The target was the head-tail connector protein from Clostridium, or possibly one domain of it.

Target sequence: MKFSEVDVEIVKEYANAYDEDSGLLKIILEGAKSRVKSYTGLSDDELDMHEDITIALLVICNEMFENRVYSADSSKANILISSILDSYAQNLL

Starting minibinder: MAELLSKLSPDQRARLAAEALLIQAVLMRGFMNSPSGSPEEREYERRYRESDRRYRENVERAVAAN

The two are predicted to dock like this:
Amino acid sequence: MKFSEVDVEIVKEYANAYDEDSGLLKIILEGAKSRVKSYTGLSDDELDMHEDITIALLVICNEMFENRVYSADSSKANILISSILDSYAQNLL
Amino acid sequence: MAELLSKLSPDQRARLAAEALLIQAVLMRGFMNSPSGSPEEREYERRYRESDRRYRENVERAVAAN
């Protein structure tokens, strides 16, 4: 599966989430794609050539979803989102 | 870092990033599952930040080896 082909429905199925979660999953997927692009510096076309990157994207999305939705401590889930944004900013250096 | 990455092939960049991102996903799970304010939580956070540093070092090493 290509990196660019991953959409909310694919993530929803992979994470075993419900239709109600689609808005959250959209935010998660956009953030995860941005993180991967920041780390690699690769274009969508280049990323599409590497199946292992697509697997990493799905794993990241699942972890963000499980931790955001199933965490007993919602402030800790917000720390997860902030950590991803901070890592994104660092990788621009 | 962008300059260093430009010296690596797309295959090298994808491989190095995938390894780091997968390790970080596991560490983030440990972080989120640890009690807030616990020594375990702090250790997972430290290891997460260490994985970012190791990723940067691995990029530098790969550039030097090219």

All structures and effects on binding here were a prediction model's presumably sensible guesses, and none was measured.

The first mutant changed the binder's alanine 14 to phenylalanine and phenylalanine 31 to tryptophan, and it underperformed the starting design in silico. Both positions lay in helix 2, where Ala14 had rested against the target's His50, and Phe31 against its Lys76 and Ile79. The mutant could not be placed reliably on the target. Either enlarged side chain may have crowded the interface, and neither was kept.

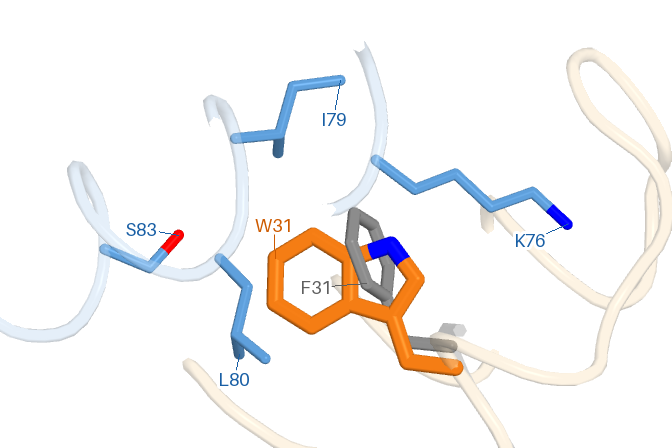
Phenylalanine 31 to tryptophan, with the old side chain in gray, the new one in orange, and the target's Lys76, Ile79, Leu80 and Ser83 in blue. Throughout, dashed lines are the polar contacts of just the one model drawn; a bond that most other predictions lack is treated as absent in the text.

With phenylalanine 31 changed to tyrosine and tyrosine 55 to phenylalanine, the modelled interface improved, making this the best design so far. Tyr31 kept the packing and backbone hydrogen bond with the target's Lys76 but no longer leaned on its Ile79. In helix 3, Phe55 still lay against the target's Tyr39, though without a hydroxyl it lost the hydrogen bond to that residue's backbone. That bond seemed dispensable, but the contacts did not explain the gain.

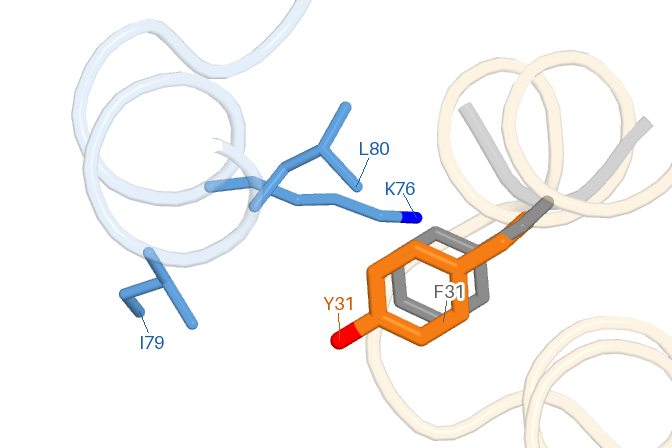
Phenylalanine 31 to tyrosine, beside the target's Lys76, Ile79 and Leu80.

Changing alanine 14 to glutamate and glutamate 41 to aspartate in this new design was predicted to be damaging, and no dependable complex emerged. The former put a charge where a methyl group had met the target's His50. The latter shortened a helix 3 side chain that had formed a salt bridge with the target's Lys76, perhaps pulling the carboxylate out of reach.

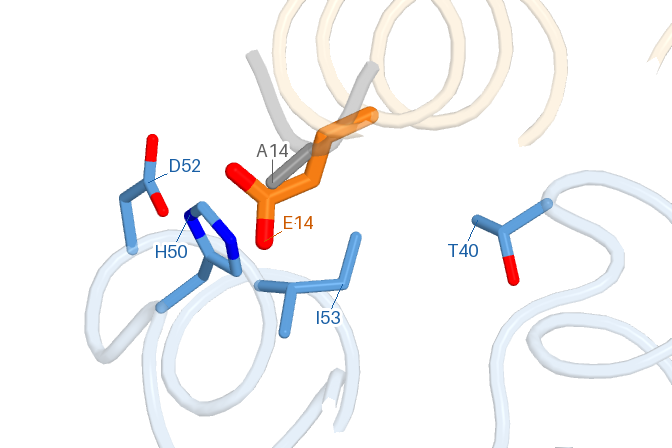
Alanine 14 to glutamate, with the target's Thr40, His50, Asp52 and Ile53.

A mutant combining leucine 5 to alanine with glutamate 41 to alanine came out behind in the prediction, its position on the target uncertain. Leu5, in helix 1, had only brushed the target's Tyr39, Thr40 and Gly41, while an alanine at 41 could not pair with the target's Lys76. Losing that salt bridge was a plausible cause, as was poorer packing around helix 1.

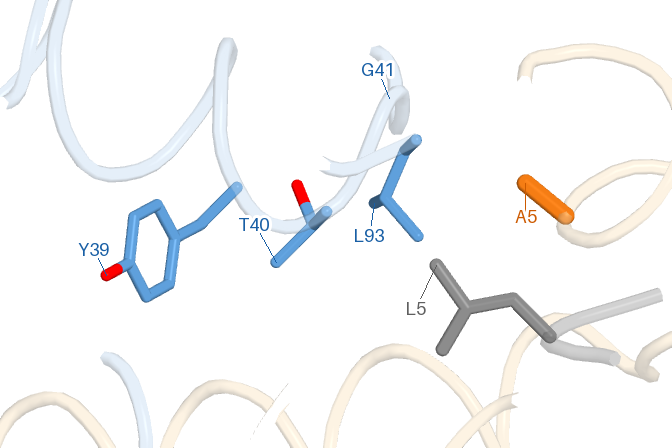
Leucine 5 to alanine, near the target's Tyr39, Thr40, Gly41 and Leu93.

Glutamine 24 to serine was predicted to be tolerated, but brought no clear gain and was not kept. From helix 2, Gln24 had hydrogen-bonded to the target's Arg35 and Tyr39, whereas the shorter serine scarcely reached Arg35. Elsewhere, the binder's Asp52 lost its salt bridge to that arginine, and its Arg13 gained a hydrogen bond to the backbone of the target's Thr40. The glutamine's bonds were apparently not essential.

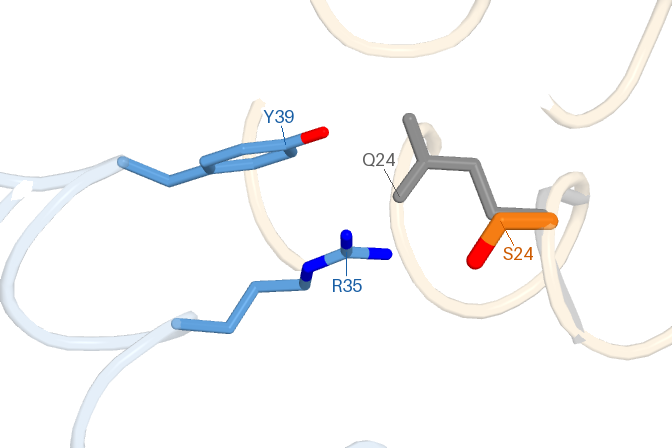
Glutamine 24 to serine, facing the target's Arg35 and Tyr39.

When glutamine 24 went to phenylalanine and tyrosine 48 to leucine, the modelled interface deteriorated, leaving no trustworthy arrangement. Tyr48, in helix 3, had made only glancing contact with the target's Arg35 and Ile84. Since serine had been tolerated at 24, the ring's bulk or the loss of Tyr48 was a likelier cause than the glutamine's missing hydrogen bonds.

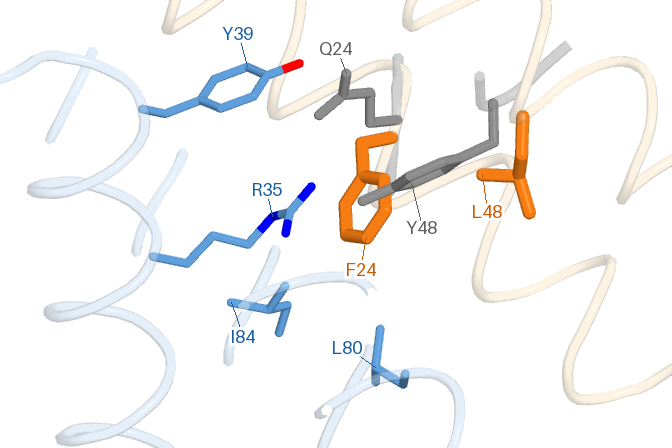
Glutamine 24 to phenylalanine and tyrosine 48 to leucine, with the target's Arg35, Tyr39, Leu80 and Ile84.

The mutant with alanine 14 changed to tyrosine was expected to be a far weaker binder, and it found no convincing fit. Here the effect belonged to position 14 alone. Alanine lets a helix approach its partner closely, and the space beside the target's His50 probably held little more than a methyl group, in keeping with the earlier phenylalanine and glutamate mutants.

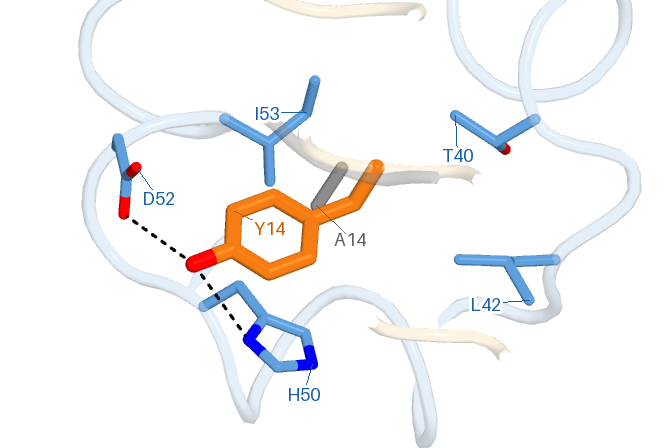
Alanine 14 to tyrosine, among the target's Thr40, Leu42, His50, Asp52 and Ile53.

Valine 26 to alanine outperformed the best design so far in silico and was carried forward. Neither side chain at this helix 2 position touched the target consistently. The binder's Arg13, however, gained packing and a hydrogen bond with the target's Thr40, and the binder's Asp52 settled against the target's Tyr39. Alanine suits a helix better than the beta-branched valine, so the benefit may have come through the binder's own fold.

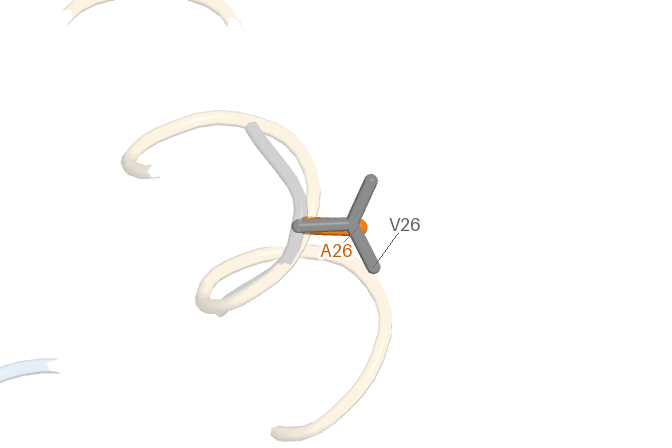
Valine 26 to alanine, with no target residue close enough to draw.

Phenylalanine 55 to methionine came out behind in the prediction, with no well-defined placement. Phe55 had packed against the target's Tyr39. Methionine is also hydrophobic, but its flexible chain was probably a poor substitute for a flat, rigid ring against an aromatic partner.

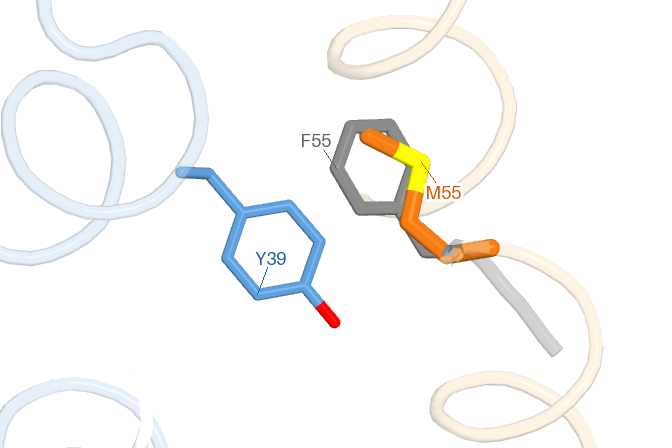
Phenylalanine 55 to methionine, next to the target's Tyr39.

On changing alanine 18 to leucine, the modelled interface deteriorated. Ala18, in helix 2, had grazed the target's Asp52, Ile53 and Ala56, and leucine made no firmer contact there. Meanwhile the binder's Asp11 and Asp52 lost their packing against the target's His50 and Tyr39, respectively. The extra bulk may have nudged the binder out of its seat.

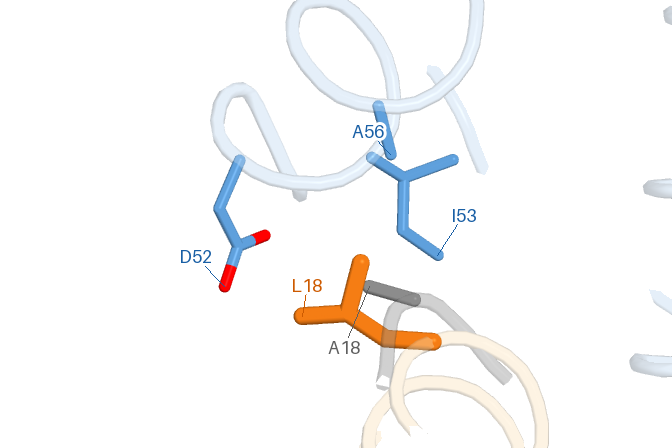
Alanine 18 to leucine, opposite the target's Asp52, Ile53 and Ala56.

Methionine 28 to serine together with tyrosine 31 to isoleucine was predicted to be severely damaging, and the complex became uncertain. Near the end of helix 2, Met28 had covered the target's Leu80, and Tyr31 its Lys76 and Ile79. A small polar residue and a branched one probably covered this largely nonpolar patch poorly, although their effects could not be separated.

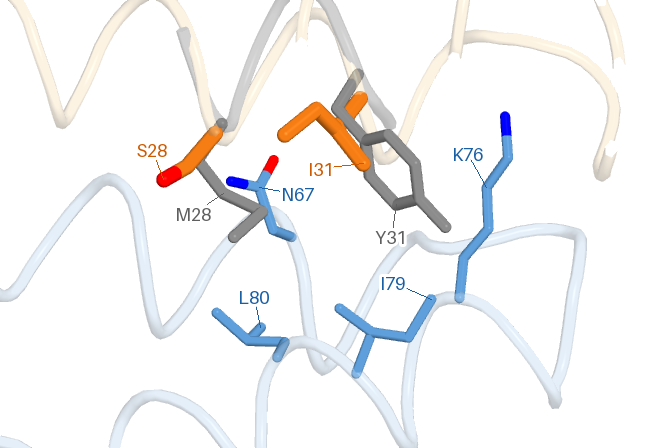
Methionine 28 to serine and tyrosine 31 to isoleucine, overlaid on the earlier design's pose, with the target's Asn67, Lys76, Ile79 and Leu80.

The mutant carrying leucine 5 to glycine and serine 36 to arginine underperformed badly in silico and lacked a credible binding mode. Glycine tends to loosen a helix, and it removed a side chain that had skimmed the target from Ser38 to Gly41. The binder's loop residue Ser36 had hydrogen-bonded to the target's Asp73. Arginine can pair with aspartate, but here it may have been too long, or repelled by the target's Lys76.

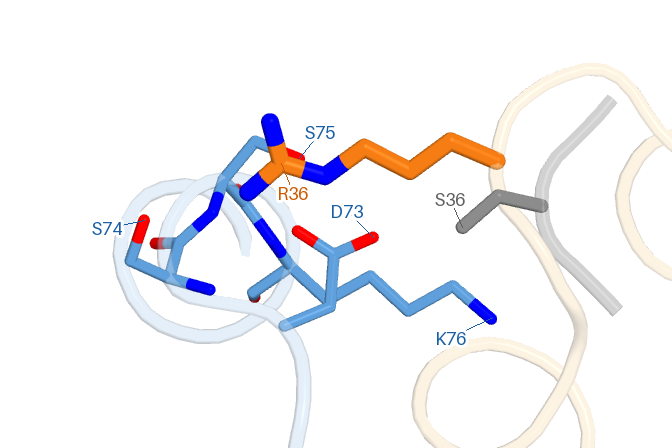
Serine 36 to arginine, laid onto the earlier design's pose, with the target's Asp73, Ser74, Ser75 and Lys76.

Changing methionine 28 to asparagine and tyrosine 48 to lysine gave what was expected to be a much weaker binder, with no secure position on the target. Met28 had packed against the target's Leu80, and Tyr48 had by then formed a hydrogen bond with its Ser83. A polar residue at 28 was again suspect, but so was a new positive charge near the target's Arg35.

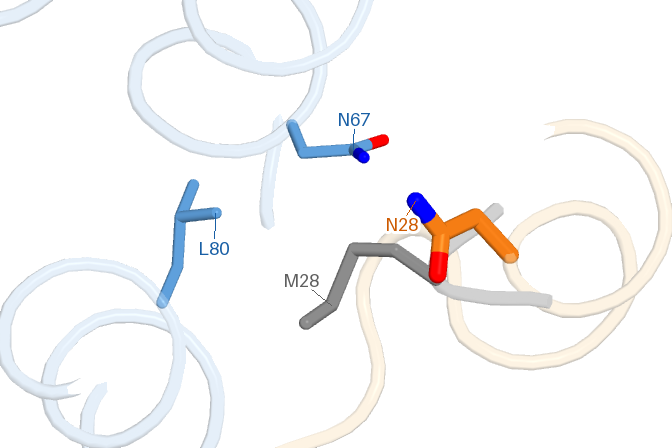
Methionine 28 to asparagine, superimposed on the earlier design's pose, with the target's Asn67 and Leu80.

With the binder's aspartate 52 changed to leucine and phenylalanine 55 to leucine, the design came out far behind in the prediction and could not be seated with any certainty. Asp52 had formed a salt bridge with the target's Arg35 and a hydrogen bond with its Tyr39, against which Phe55 also lay. Leucines offered neither polar bonds nor a ring, which probably loosened the hold of helix 3.

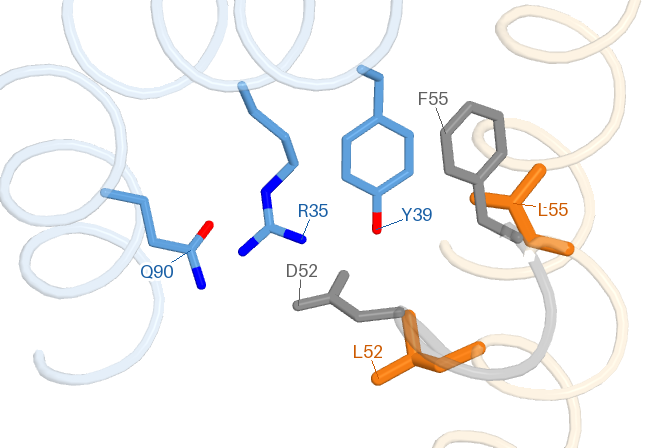
Aspartate 52 to leucine and phenylalanine 55 to leucine, on the earlier design's pose, with the target's Arg35, Tyr39 and Gln90.

Leucine 22 to glutamate plus phenylalanine 55 to tyrosine made the modelled interface deteriorate sharply, leaving the binder's orientation unresolved. In helix 2, Leu22 had rested on the target's Ala56 and Val59, a nonpolar surface where burying a carboxylate would be costly. Tyr55 had been accommodated in the starting design, so the glutamate was the likelier culprit, though it was not tested alone.

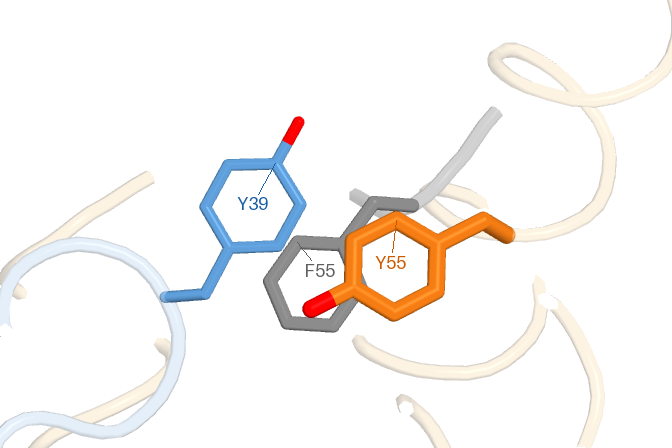
Phenylalanine 55 to tyrosine, overlaid on the earlier design's pose, beside the target's Tyr39.

Leucine 21 to tyrosine, paired with tyrosine 31 to alanine, was predicted to be highly damaging and yielded no reliable complex. From the middle of helix 2, Leu21 had nestled among the target's Arg35, Val36, Tyr39 and Ile60. Tyrosine may have been too large and polar for that pocket, while alanine at 31 removed the ring covering the target's Lys76 and Ile79.

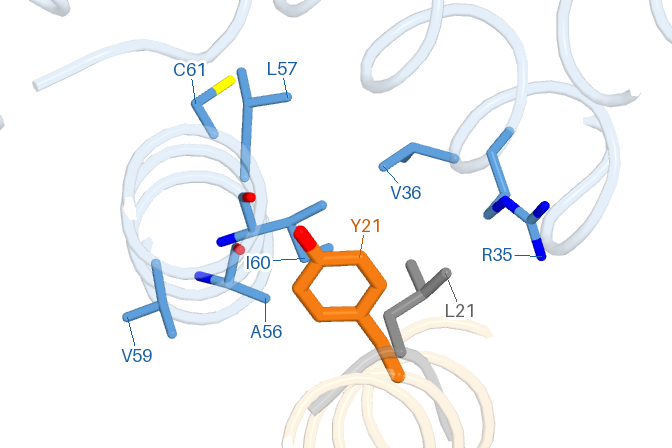
Leucine 21 to tyrosine, laid onto the earlier design's pose, with the target's Arg35, Val36, Ala56, Leu57, Val59, Ile60 and Cys61.

A mutant changing leucine 5 to phenylalanine and alanine 17 to methionine underperformed by a wide margin in silico, and its placement was doubtful. Both original residues had lightly touched the target's Tyr39 and Thr40, and Ala17, in helix 2, also its Ile53. Light contact need not mean spare room, and either larger side chain could have held the proteins apart.

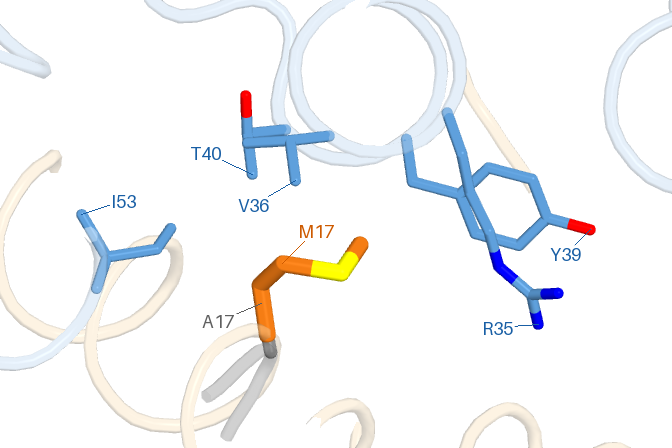
Alanine 17 to methionine, among the target's Arg35, Val36, Tyr39, Thr40 and Ile53.

Arginine 49 to glutamine with asparagine 58 to glutamate was predicted to be advantageous, and both changes were kept. Neither helix 3 position engaged the target steadily before or after, so the contacts offered no explanation. An effect on helix stability or overall charge was possible.

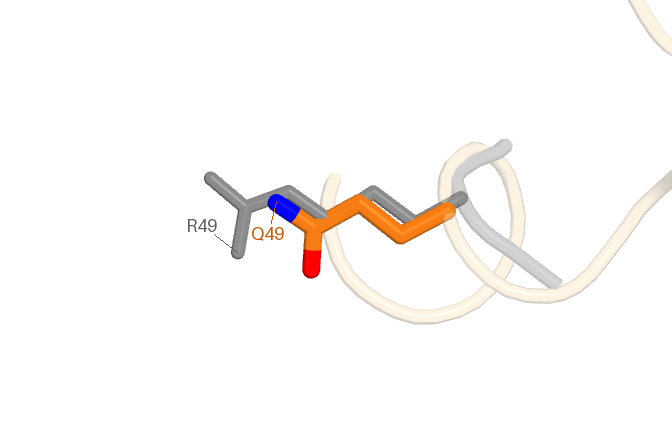
Arginine 49 to glutamine, with no target residue near enough to show.

With glutamate 19 changed to arginine and isoleucine 23 to threonine, the mutant came out far ahead in the prediction and was adopted. These helix 2 positions made no lasting target contact in either form, but their neighbors' contacts shifted. The binder's Leu21, Ala25 and Met28 gained packing against the target's Ala56, Ile60 and Glu63, respectively. Its Ser36 lost the hydrogen bond to the target's Asp73, and its Gln24 and Glu41 lost some packing. Helix 2 may have settled more closely, and the charge reversal may have suited an acidic target, but neither change was tested alone.

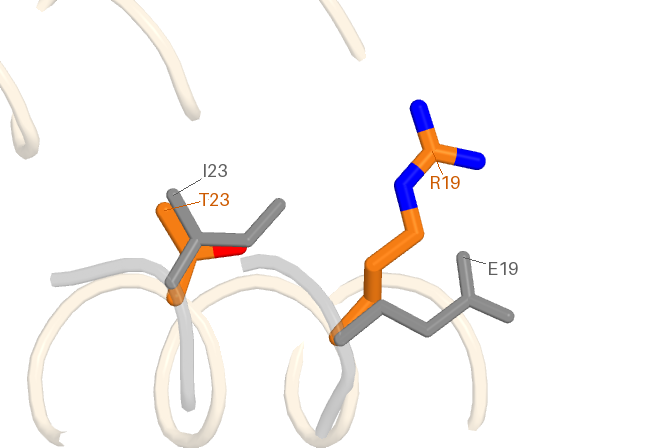
Glutamate 19 to arginine and isoleucine 23 to threonine, with no target residue within drawing range.

That mutant was the best design overall and was expected to be a far stronger binder than the start. Its accumulated changes gave it Arg19, Thr23, Ala26, Tyr31, Gln49, Phe55 and Glu58.

Final sequence: MAELLSKLSPDQRARLAARALLTQAALMRGYMNSPSGSPEEREYERRYQESDRRFREEVERAVAAN

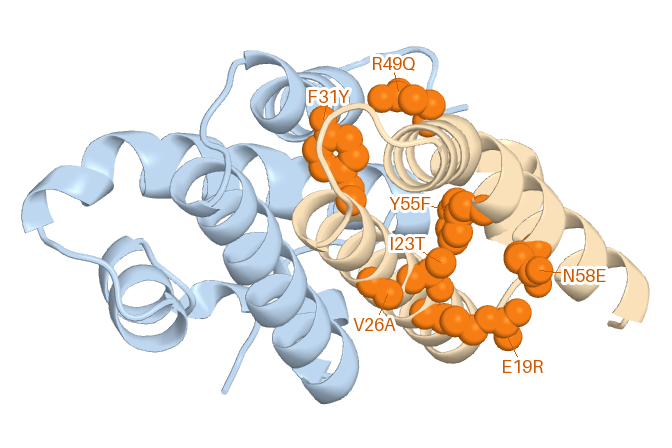
The whole final complex, with the target in pale blue, the binder in pale orange, and side chains that differ from the start as orange spheres.

The predictions favored a binder whose helix 2 lay close along the target. That meant alanine at 14 and 18, and perhaps 17, with Leu21 and Leu22 on the nonpolar surface formed by the target's Val36, Ala56, Val59 and Ile60. Further along, the best design held a hydrophobic Met28 and an aromatic residue at 31 against the target's Lys76 and Ile79. The target's Tyr39 was met by a ring at binder position 55 and a hydrogen bond from the binder's Asp52. Salt bridges joined the binder's Arg29 to the target's Glu63 and Glu66, and the binder's Glu41 to the target's Lys76.

The predictions disfavored bulk at binder positions 14 and 18 and loss of the ring at 55. On the weaker evidence of paired changes, they also argued against a large ring at 21, a charge at 22, small polar residues at 28, a nonaromatic residue at 31, and shortening or removing the acidic side chains at 41 and 52. Most gains came from positions with no steady target contact, so the predictions favored preserving the contact face while varying the residues that support it.